An antibody Fv against a DUF1476 family protein

The starting design was an antibody Fv set against a DUF1476 family protein from Acetobacteraceae, possibly one domain of it. All structures and effects on binding here were computational predictions, and none was measured.

Target: MTQIQTALAADITLHSLEQATAESPRARRNLLIGLWAGRRLGLPEAELPRYALDVMWVDHAEPGDADVIHKLAADFDAAGCCVGDEALRSELTVAQRRAYAETVLHLL

Starting design: VH: QVQLVQSGAEVKKPGASVKVSCKASGYTPTIYYIHWVRQAPGQGLEWMGNILPAIGRINYAEKFKNRVTMTRDTSISTAYMELSRLRSDDTAVYYCARWESYLYSAYWGQGTLVTVSS VL: DIVMTQSPLSLPVTPGEPASISCRSSQNLLDSNGNNRLEWYLQKPGQSPQLLIYKGSNRASGVPDRFSGSGSGTDFTLKISRVEAEDVGVYYCFQNLNGTGTFGQGTKVEIK

Here is the predicted structure of the unmutated complex.
């Protein structure tokens, strides 16, 4: 099922995304940074899985982290949140370490 | 390929209210603004307010804040603008515009003519 | 409210000539990230407005490179290097600092 089709589905849950990203450190990282950013944006819990999908969607457009950082920065700017590139890159590093632990090292 | 389709033209009497809808087709990201902008005949564009549907954040222009209500139903990708206590100088075309943060894209509805006459 | 003032309000042009439109804001439009919160829109006759320029100087997708935006803070300029017949319409500057917005009065560009 394409990411676009799943982004329109009302039944996307955090649990399903955790299962779908269990084998990929990069996908899990994007889930984790998406959840962090969604909370910082003030999204209700029900909207967090869909926002995380938005973040995952932009990452496959090209290699590297530029698209993810651009997405997060643009959304924080739109929402009036003062989160700069330095803070975003720091949080992405945190998310990457946690994703590695959860996928490769199989830690909680 | 985003399209914004607005509800049809309306004729109202002074003192009534009008509610204009704005429905998006195609993919809708989580973070975007819907702006409401009106244009009286022969006049320029006038910003009325905006809403960020995902978190319900609303900003009203000071001129309209006591008469305008902006709402949304995210399940059907639809935003609404209601203007109350209509006066003849509220006769205008009312536009919705969706502004998307990631690609800096703006999409405009076709406009809704609201005529207020006795 | 932030007041946006455009000059001139009417700009008759001959096709092929350059055109220049000024926009002044009552407040500095630089946000905390260093971006000018200024956009330019064109409303062609009988159409809905369309975005030309965002953040003061960036062309929106599909906008020809004859359009350029410049300026910072309170003074902004839209330039059309060579006006074409399809460029007629009313041009508006728009500020969106701090989540709210204000349009300028509009500048009508027409063929003389």
């Amino acid at each position: 099922m394409t990411q676009i089709q799943t982004a329109l589905a009302a039944d996307i849950t955090l649990h399903s995304l955790e299962q779908a990203t269990a084998e990929s450190p990069r996908a899990r990282r994007n889930l984790l940074i998406g959840l962090w950013a969604g909370r910082r944006l003030g999204l209700p819990e029900a909207e967090l899985p869909r926002y995380a999908l938005d973040v995952m969607w932009v990452d496959h457009a090209e290699p590297g982290d530029a698209d993810v950082i651009h997405k997060l920065a643009a959304d924080f700017d739109a929402a009036g949140c003062c989160v700069g590139d330095e803070a975003l890159r720091s949080e992405l590093t945190v998310a990457q370490r946690r994703a590695y632990a959860e996928t490769v090292l199989h830690l909680l | 390929q985003v399209q914004l389709v607005q509800s049809g033209a309306e004729v109202k009497k002074p003192g009534a209210s009008v509610k204009v809808s704005c429905k998006a087709s195609g993919y809708t990201p989580t973070i975007y603004y819907i702006h409401w902008v009106r244009q009286a005949p022969g006049q320029g564009l006038e910003w009325m307010g905006n809403i960020l549907p995902a978190i319900g954040r609303i900003n009203y222009a000071e001129k309209f804040k006591n008469r305008v209500t902006m709402t949304r139903d995210t399940s059907i990708s639809t935003a609404y603008m209601e203007l109350s206590r209509l006066r003849s100088d509220d006769t205008a075309v009312y536009y919705c515009a969706r502004w998307e943060s990631y690609l800096y894209s703006a999409y405009w509805g076709q406009g809704t003519l609201v005529t207020v006459s006795s | 409210d932030i007041v946006m003032t455009q000059s001139p309000l009417s700009l008759p042009v001959t096709p092929g000539e350059p055109a220049s439109i000024s926009c002044r804001s009552s407040q500095n439009l630089l946000d905390s990230n260093g971006n000018n919160r200024l956009e330019w829109y064109l409303q062609k006759p009988g159409q809905s407005p369309q975005l030309l320029i965002y953040k003061g100087s960036n062309r929106a997708s599909g906008v020809p490179d004859r359009f350029s935006g410049s300026g910072s803070g309170t003074d902004f300029t839209l330039k059309i290097s060579r006006v074409e017949a399809e460029d007629v319409g009313v041009y508006y500057c728009f500020q969106n600092l701090n989540g709210t917005g204000t349009f300028g009065q509009g500048t009508k560009v027409e063929i003389k």

Numbering ran sequentially along each chain, and residues labelled VH or VL belong to the binder. The Fv sat on a mostly helical surface. Its first VH loop lay against target L41, L43, Y51 and D54, the second reached target L43 and A79, and the third covered target V58 and the stretch from H70 to A78. VL met the edge of the site at target D77.

The first design combined VH T30V/I31P with VL K55E. VH T30 had packed against target L43 and Y51 and hydrogen-bonded to D54, VH I31 had rested on target L41, Y51 and D75, and VL K55 had grazed target D77. The edits were predicted to weaken binding greatly, and no reliable pose emerged. Proline may have distorted the loop, or glutamate repelled target D77, but the effects could not be separated.

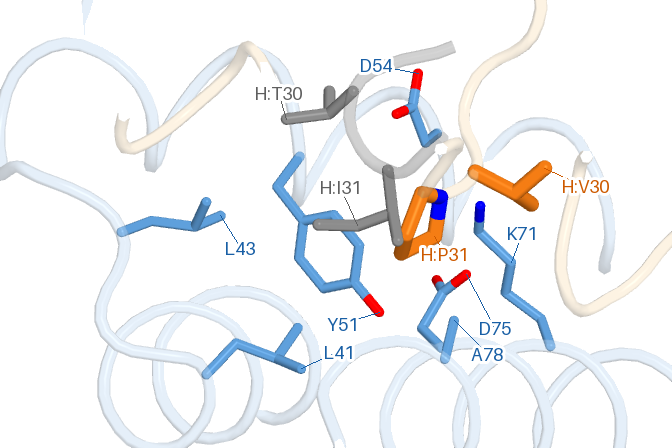
VH T30V/I31P overlaid on the earlier pose near target L43, Y51 and D54, with old side chains gray, new ones orange and target residues blue. The close-ups each come from a single predicted structure, whose polar contacts are dashed; the discussion ignores those that don't recur across predictions.

VH T30V was tried again with VH L103R and VL N33K. VH L103 had no stable contact, and VL N33 only brushed target D77. Carrying these edits, the binder showed improved predicted binding and became the working design. VH V30 gave up the side-chain hydrogen bond, kept the backbone one, and packed against target L43, R50 and Y51. VH R103 made no lasting contact, while VL K33 skimmed target A73, D77 and V83. Valine plausibly suited the largely nonpolar patch, though the credit was shared.

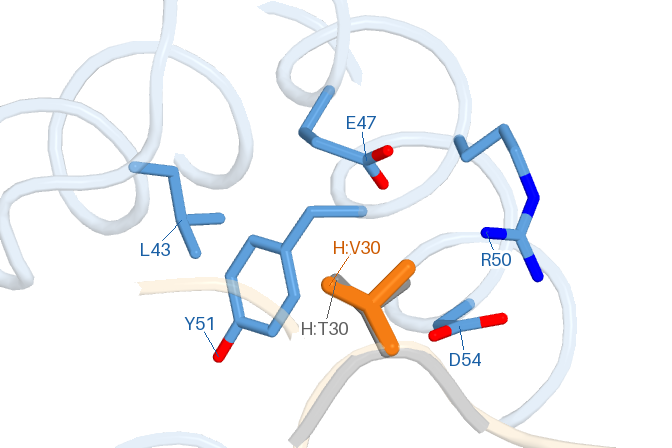
VH T30V among target L43, R50, Y51 and D54.

VH S105K replaced a serine that had no regular contact with the target. It left the binder about as potent in the prediction and was not kept. The lysine also stayed clear, presumably leaving its charge without a partner.

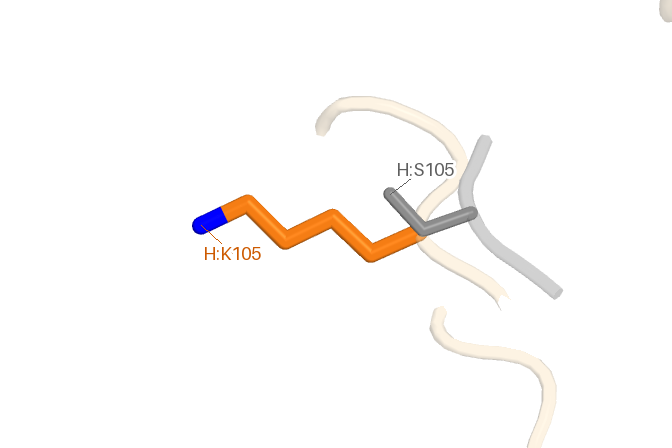
VH S105K, with no target residue near enough to draw.

VH S101I changed a serine that lay against target A74 and hydrogen-bonded to D75. The edit weakened predicted binding and was dropped. Isoleucine lost that bond and packed against target A74 and A78, and VH L52 also gained contact with target A78. The contacts alone did not explain the decline, though a bulky, branched side chain may have fitted poorly here.

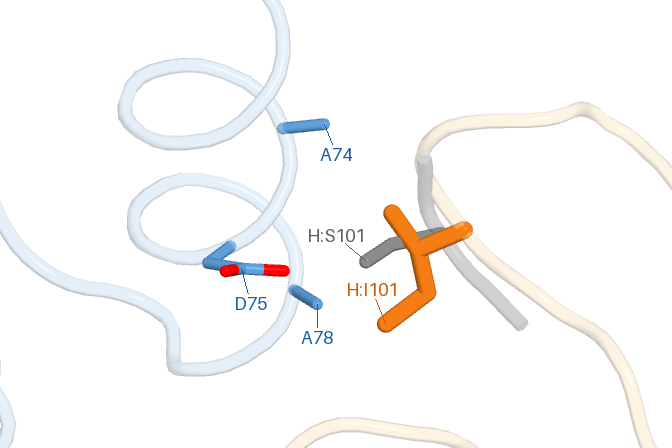
VH S101I beside target A74, D75 and A78.

VH P29N/W99E altered a proline at the fringe of target D54 and a tryptophan resting on target A78. With this pair, modelled binding fell far below that of the working design, and the binder found no dependable pose. Exchanging a large ring for a negative charge near an alanine probably cost packing, and losing proline may have loosened the first loop.

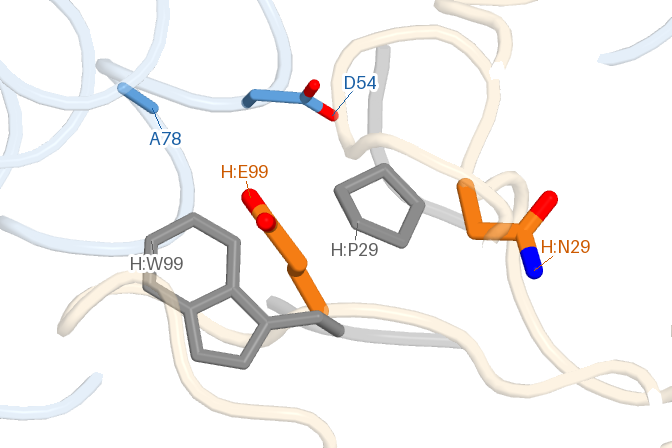
VH P29N/W99E overlaid on the earlier pose, with target D54 and A78.

VL D31G/R37L addressed two charges near target D77: the like charge of VL D31 and the salt bridge of VL R37. Expected potency stayed about level, and the working design stood. Neither new residue held a contact. Losing a repulsion may have offset losing an attraction, or neither mattered much.

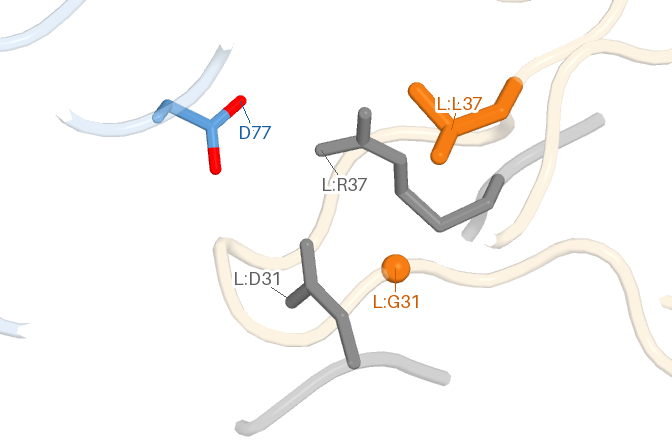
VL D31G/R37L near target D77.

The next design joined VH Y27W/L52F to VL K33R. VH Y27 had hydrogen-bonded to target D54, VH L52 had packed against target A79, and VL K33 had made only glancing contacts. The edits left predicted binding essentially as it was and were set aside. VL R33 formed a salt bridge with target D77 and a hydrogen bond to the backbone of target C81, and VH F52 still met target A79. However, VH W27 lost its hydrogen bond and VH I31 left target L41, so gains and losses perhaps cancelled.

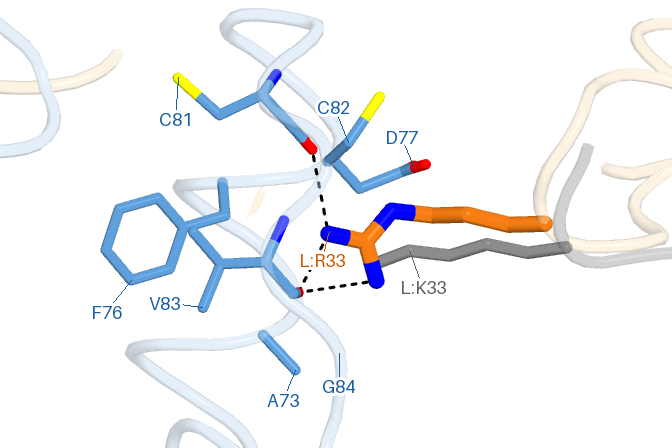
VL K33R near target A73, D77, C81 and V83.

VH V30A/R103S shortened the valine on target L43, R50 and Y51, along with an arginine that had no steady partner. The binder carrying them was impaired in computed binding, and both were discarded. VH A30 kept target Y51 and the backbone bond to D54 but no longer reached L43 or R50. With VH S103 also out of contact, lost packing was the likelier cause.

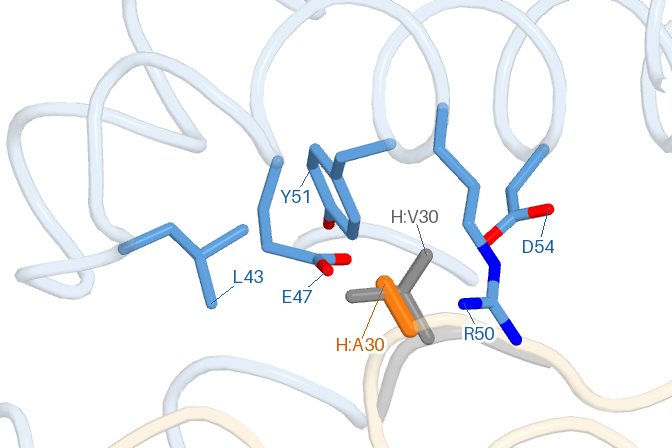
VH V30A facing target L43, R50, Y51 and D54.

VH A106I enlarged a third-loop residue that had no consistent target contact. It made the binder more potent in the prediction and entered the working design. The isoleucine stayed off the target too, so contacts did not account for the gain. It may have steadied the loop from within.

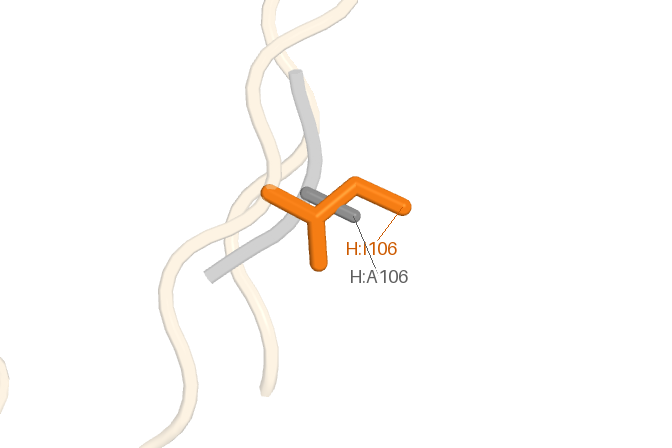
VH A106I, with no target residue within drawing range.

VH I31E/L52V/Y102K changed the isoleucine on target L41, Y51 and D75, the leucine on target A79, and the tyrosine on target V58, H70 and K71. Together they sharply weakened predicted binding, leaving no trustworthy pose. Glutamate near target D75 and lysine near target K71 could each have replaced packing with repulsion.

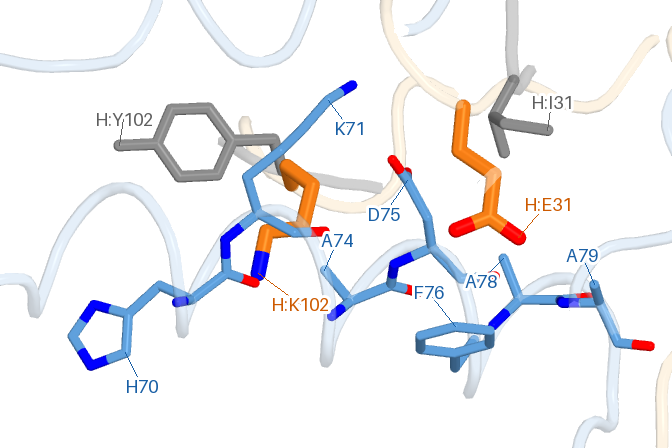
VH I31E/Y102K overlaid on the earlier pose, with target H70, K71 and D75.

In VH Y33T/S101P, the tyrosine had packed against target A78 and hydrogen-bonded to its backbone, while the serine had met target A74 and D75. With both edits, the binder improved on the working design in modelled binding and replaced it. VH T33 lost contact, VH P101 packed against target A74 and A78, and VH Y102 gained a backbone hydrogen bond to target H70. Like isoleucine, proline gave up the bond to target D75, but its compact ring may have set the loop in a better shape. Neither edit was tested alone.

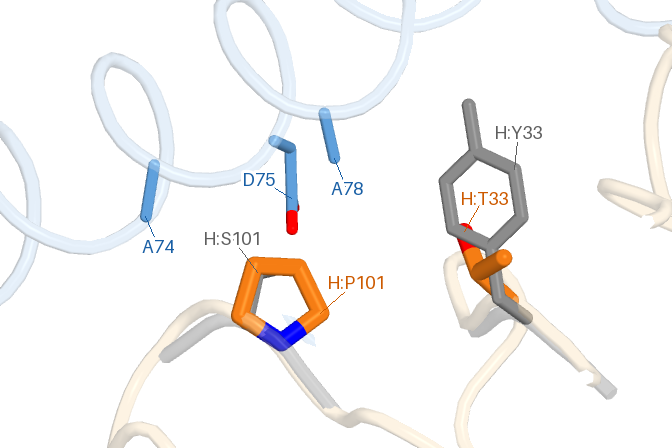
VH Y33T/S101P near target A74, D75 and A78.

VH V30G/Y102R replaced the valine on target L43, R50 and Y51 and the ring on target V58, H70 and K71. Expected potency dropped steeply, and no convincing pose remained. Two packing sites were probably compromised at once, with arginine also bringing positive charge toward target K71.

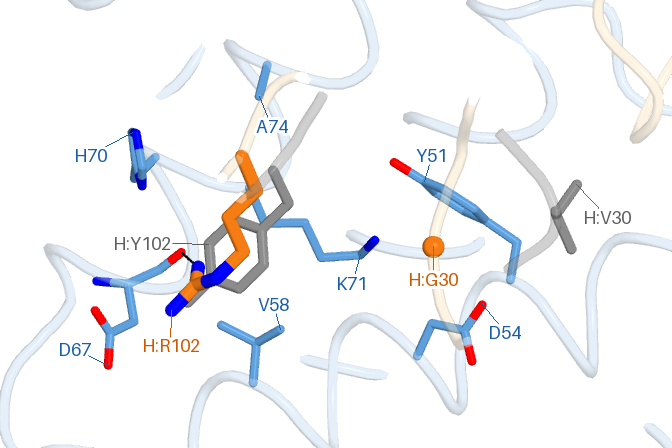
VH V30G/Y102R with target Y51, D54, V58, H70 and K71.

VH Y102F removed only the hydroxyl from that same ring. It left predicted binding about the same, and tyrosine stayed. Phenylalanine kept the packing and added target D67, though the backbone bond to H70 disappeared. The ring seemed to matter more than its hydroxyl.

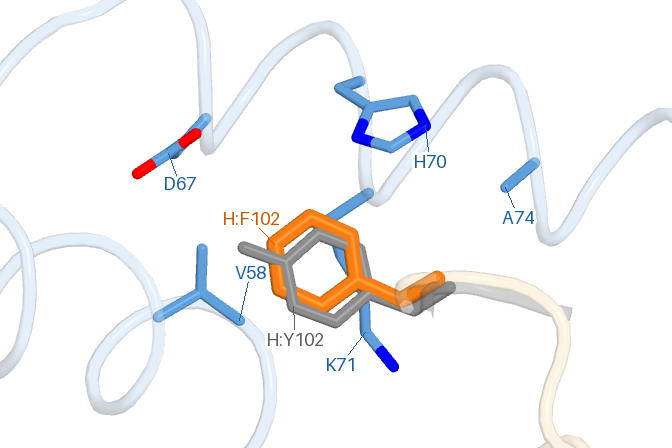
VH Y102F among target V58, D67, H70 and K71.

VH R103L restored the original leucine where arginine had no lasting contact. Carrying it, the binder was effectively unchanged in computed binding, and arginine was retained. Leucine had no partner either, suggesting that the earlier gain came mainly from VH T30V or VL N33K.

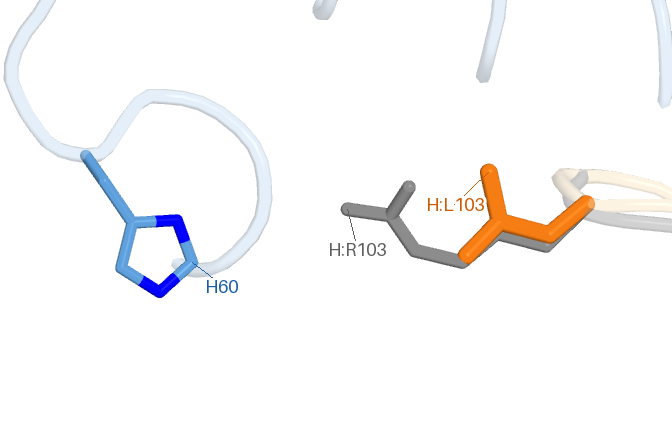
VH R103L near target H60.

VH W99I/Y102L came with VL K33Y. VH W99 had lain on target A78, VH Y102 on target V58, H70 and K71, and VL K33 had brushed target A73 and V83. The model rated this binder much less potent and could not place it with confidence. Aliphatic side chains may have been poor substitutes for the two broad rings, although the VL edit could have contributed.

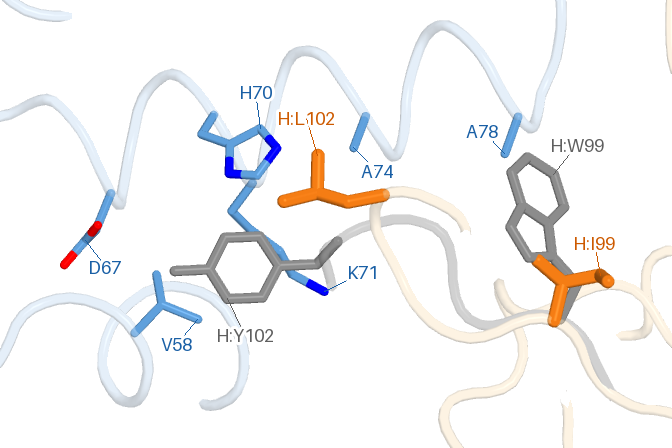
VH W99I/Y102L overlaid on the earlier pose, with target V58, H70, K71 and A78.

VH V30I/R57G lengthened the valine on target L43, R50 and Y51 and removed an arginine hydrogen-bonded to the backbone of target A79. The pair greatly weakened predicted binding and was not adopted. The pose shifted, and neither new residue held the target. VH I31 moved from target L41 and D75 to L43, VH Y32 replaced VH Y27 as a partner of target D54, and VH I55 met target C81. Crowding at VH 30, loss of the arginine anchor, or both could have caused the slip.

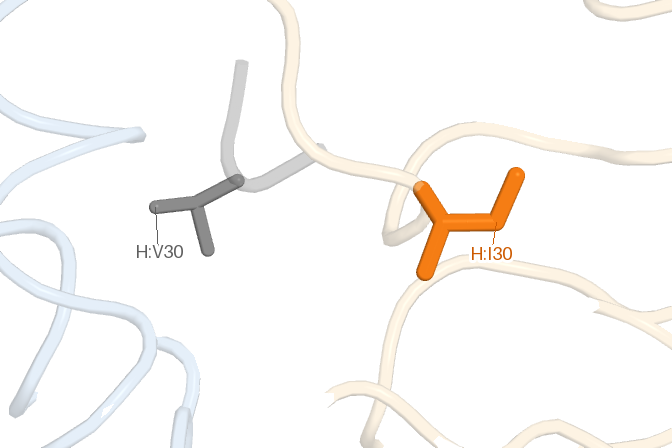
VH V30I with the earlier binder overlaid on the new pose, and no target residue near enough to draw.

The best design overall carried VH T30V/Y33T/S101P/L103R/A106I and VL N33K. It was predicted to bind far better than the start, with a confidently modelled interface.

Final design: VH: QVQLVQSGAEVKKPGASVKVSCKASGYTPVIYTIHWVRQAPGQGLEWMGNILPAIGRINYAEKFKNRVTMTRDTSISTAYMELSRLRSDDTAVYYCARWEPYRYSIYWGQGTLVTVSS VL: DIVMTQSPLSLPVTPGEPASISCRSSQNLLDSKGNNRLEWYLQKPGQSPQLLIYKGSNRASGVPDRFSGSGSGTDFTLKISRVEAEDVGVYYCFQNLNGTGTFGQGTKVEIK

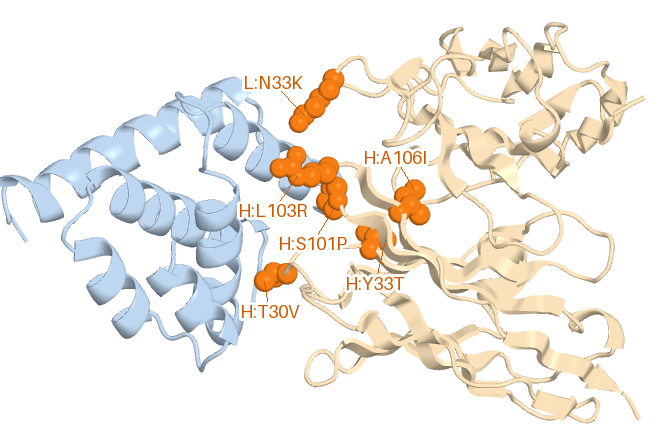
The final complex, with the target pale blue, the binder pale orange and side chains changed from the start as orange spheres.

Overall, the predictions favored close-fitting nonpolar side chains supported by hydrogen bonds. On the patch around target L41, L43, R50 and Y51, they favored valine at VH 30 and isoleucine at VH 31, with VH Y27 and the VH 30 backbone bonding to target D54. Target V58, H70 and K71 suited an aromatic ring at VH 102, either tyrosine or phenylalanine. Target A74, A78 and A79 were covered by VH P101, W99 and L52, with VH R57 holding the target backbone. Isoleucine at VH 106 helped without steady contact, while the designs that altered charges around target D77 alongside other residues showed no clear need for a salt bridge there. The predictions disfavored isoleucine at VH 101 and, on evidence from combined edits only, shrinking or enlarging VH V30, placing charge at VH 31, 99 or 102, losing the rings at VH 99 and 102, and removing VH R57.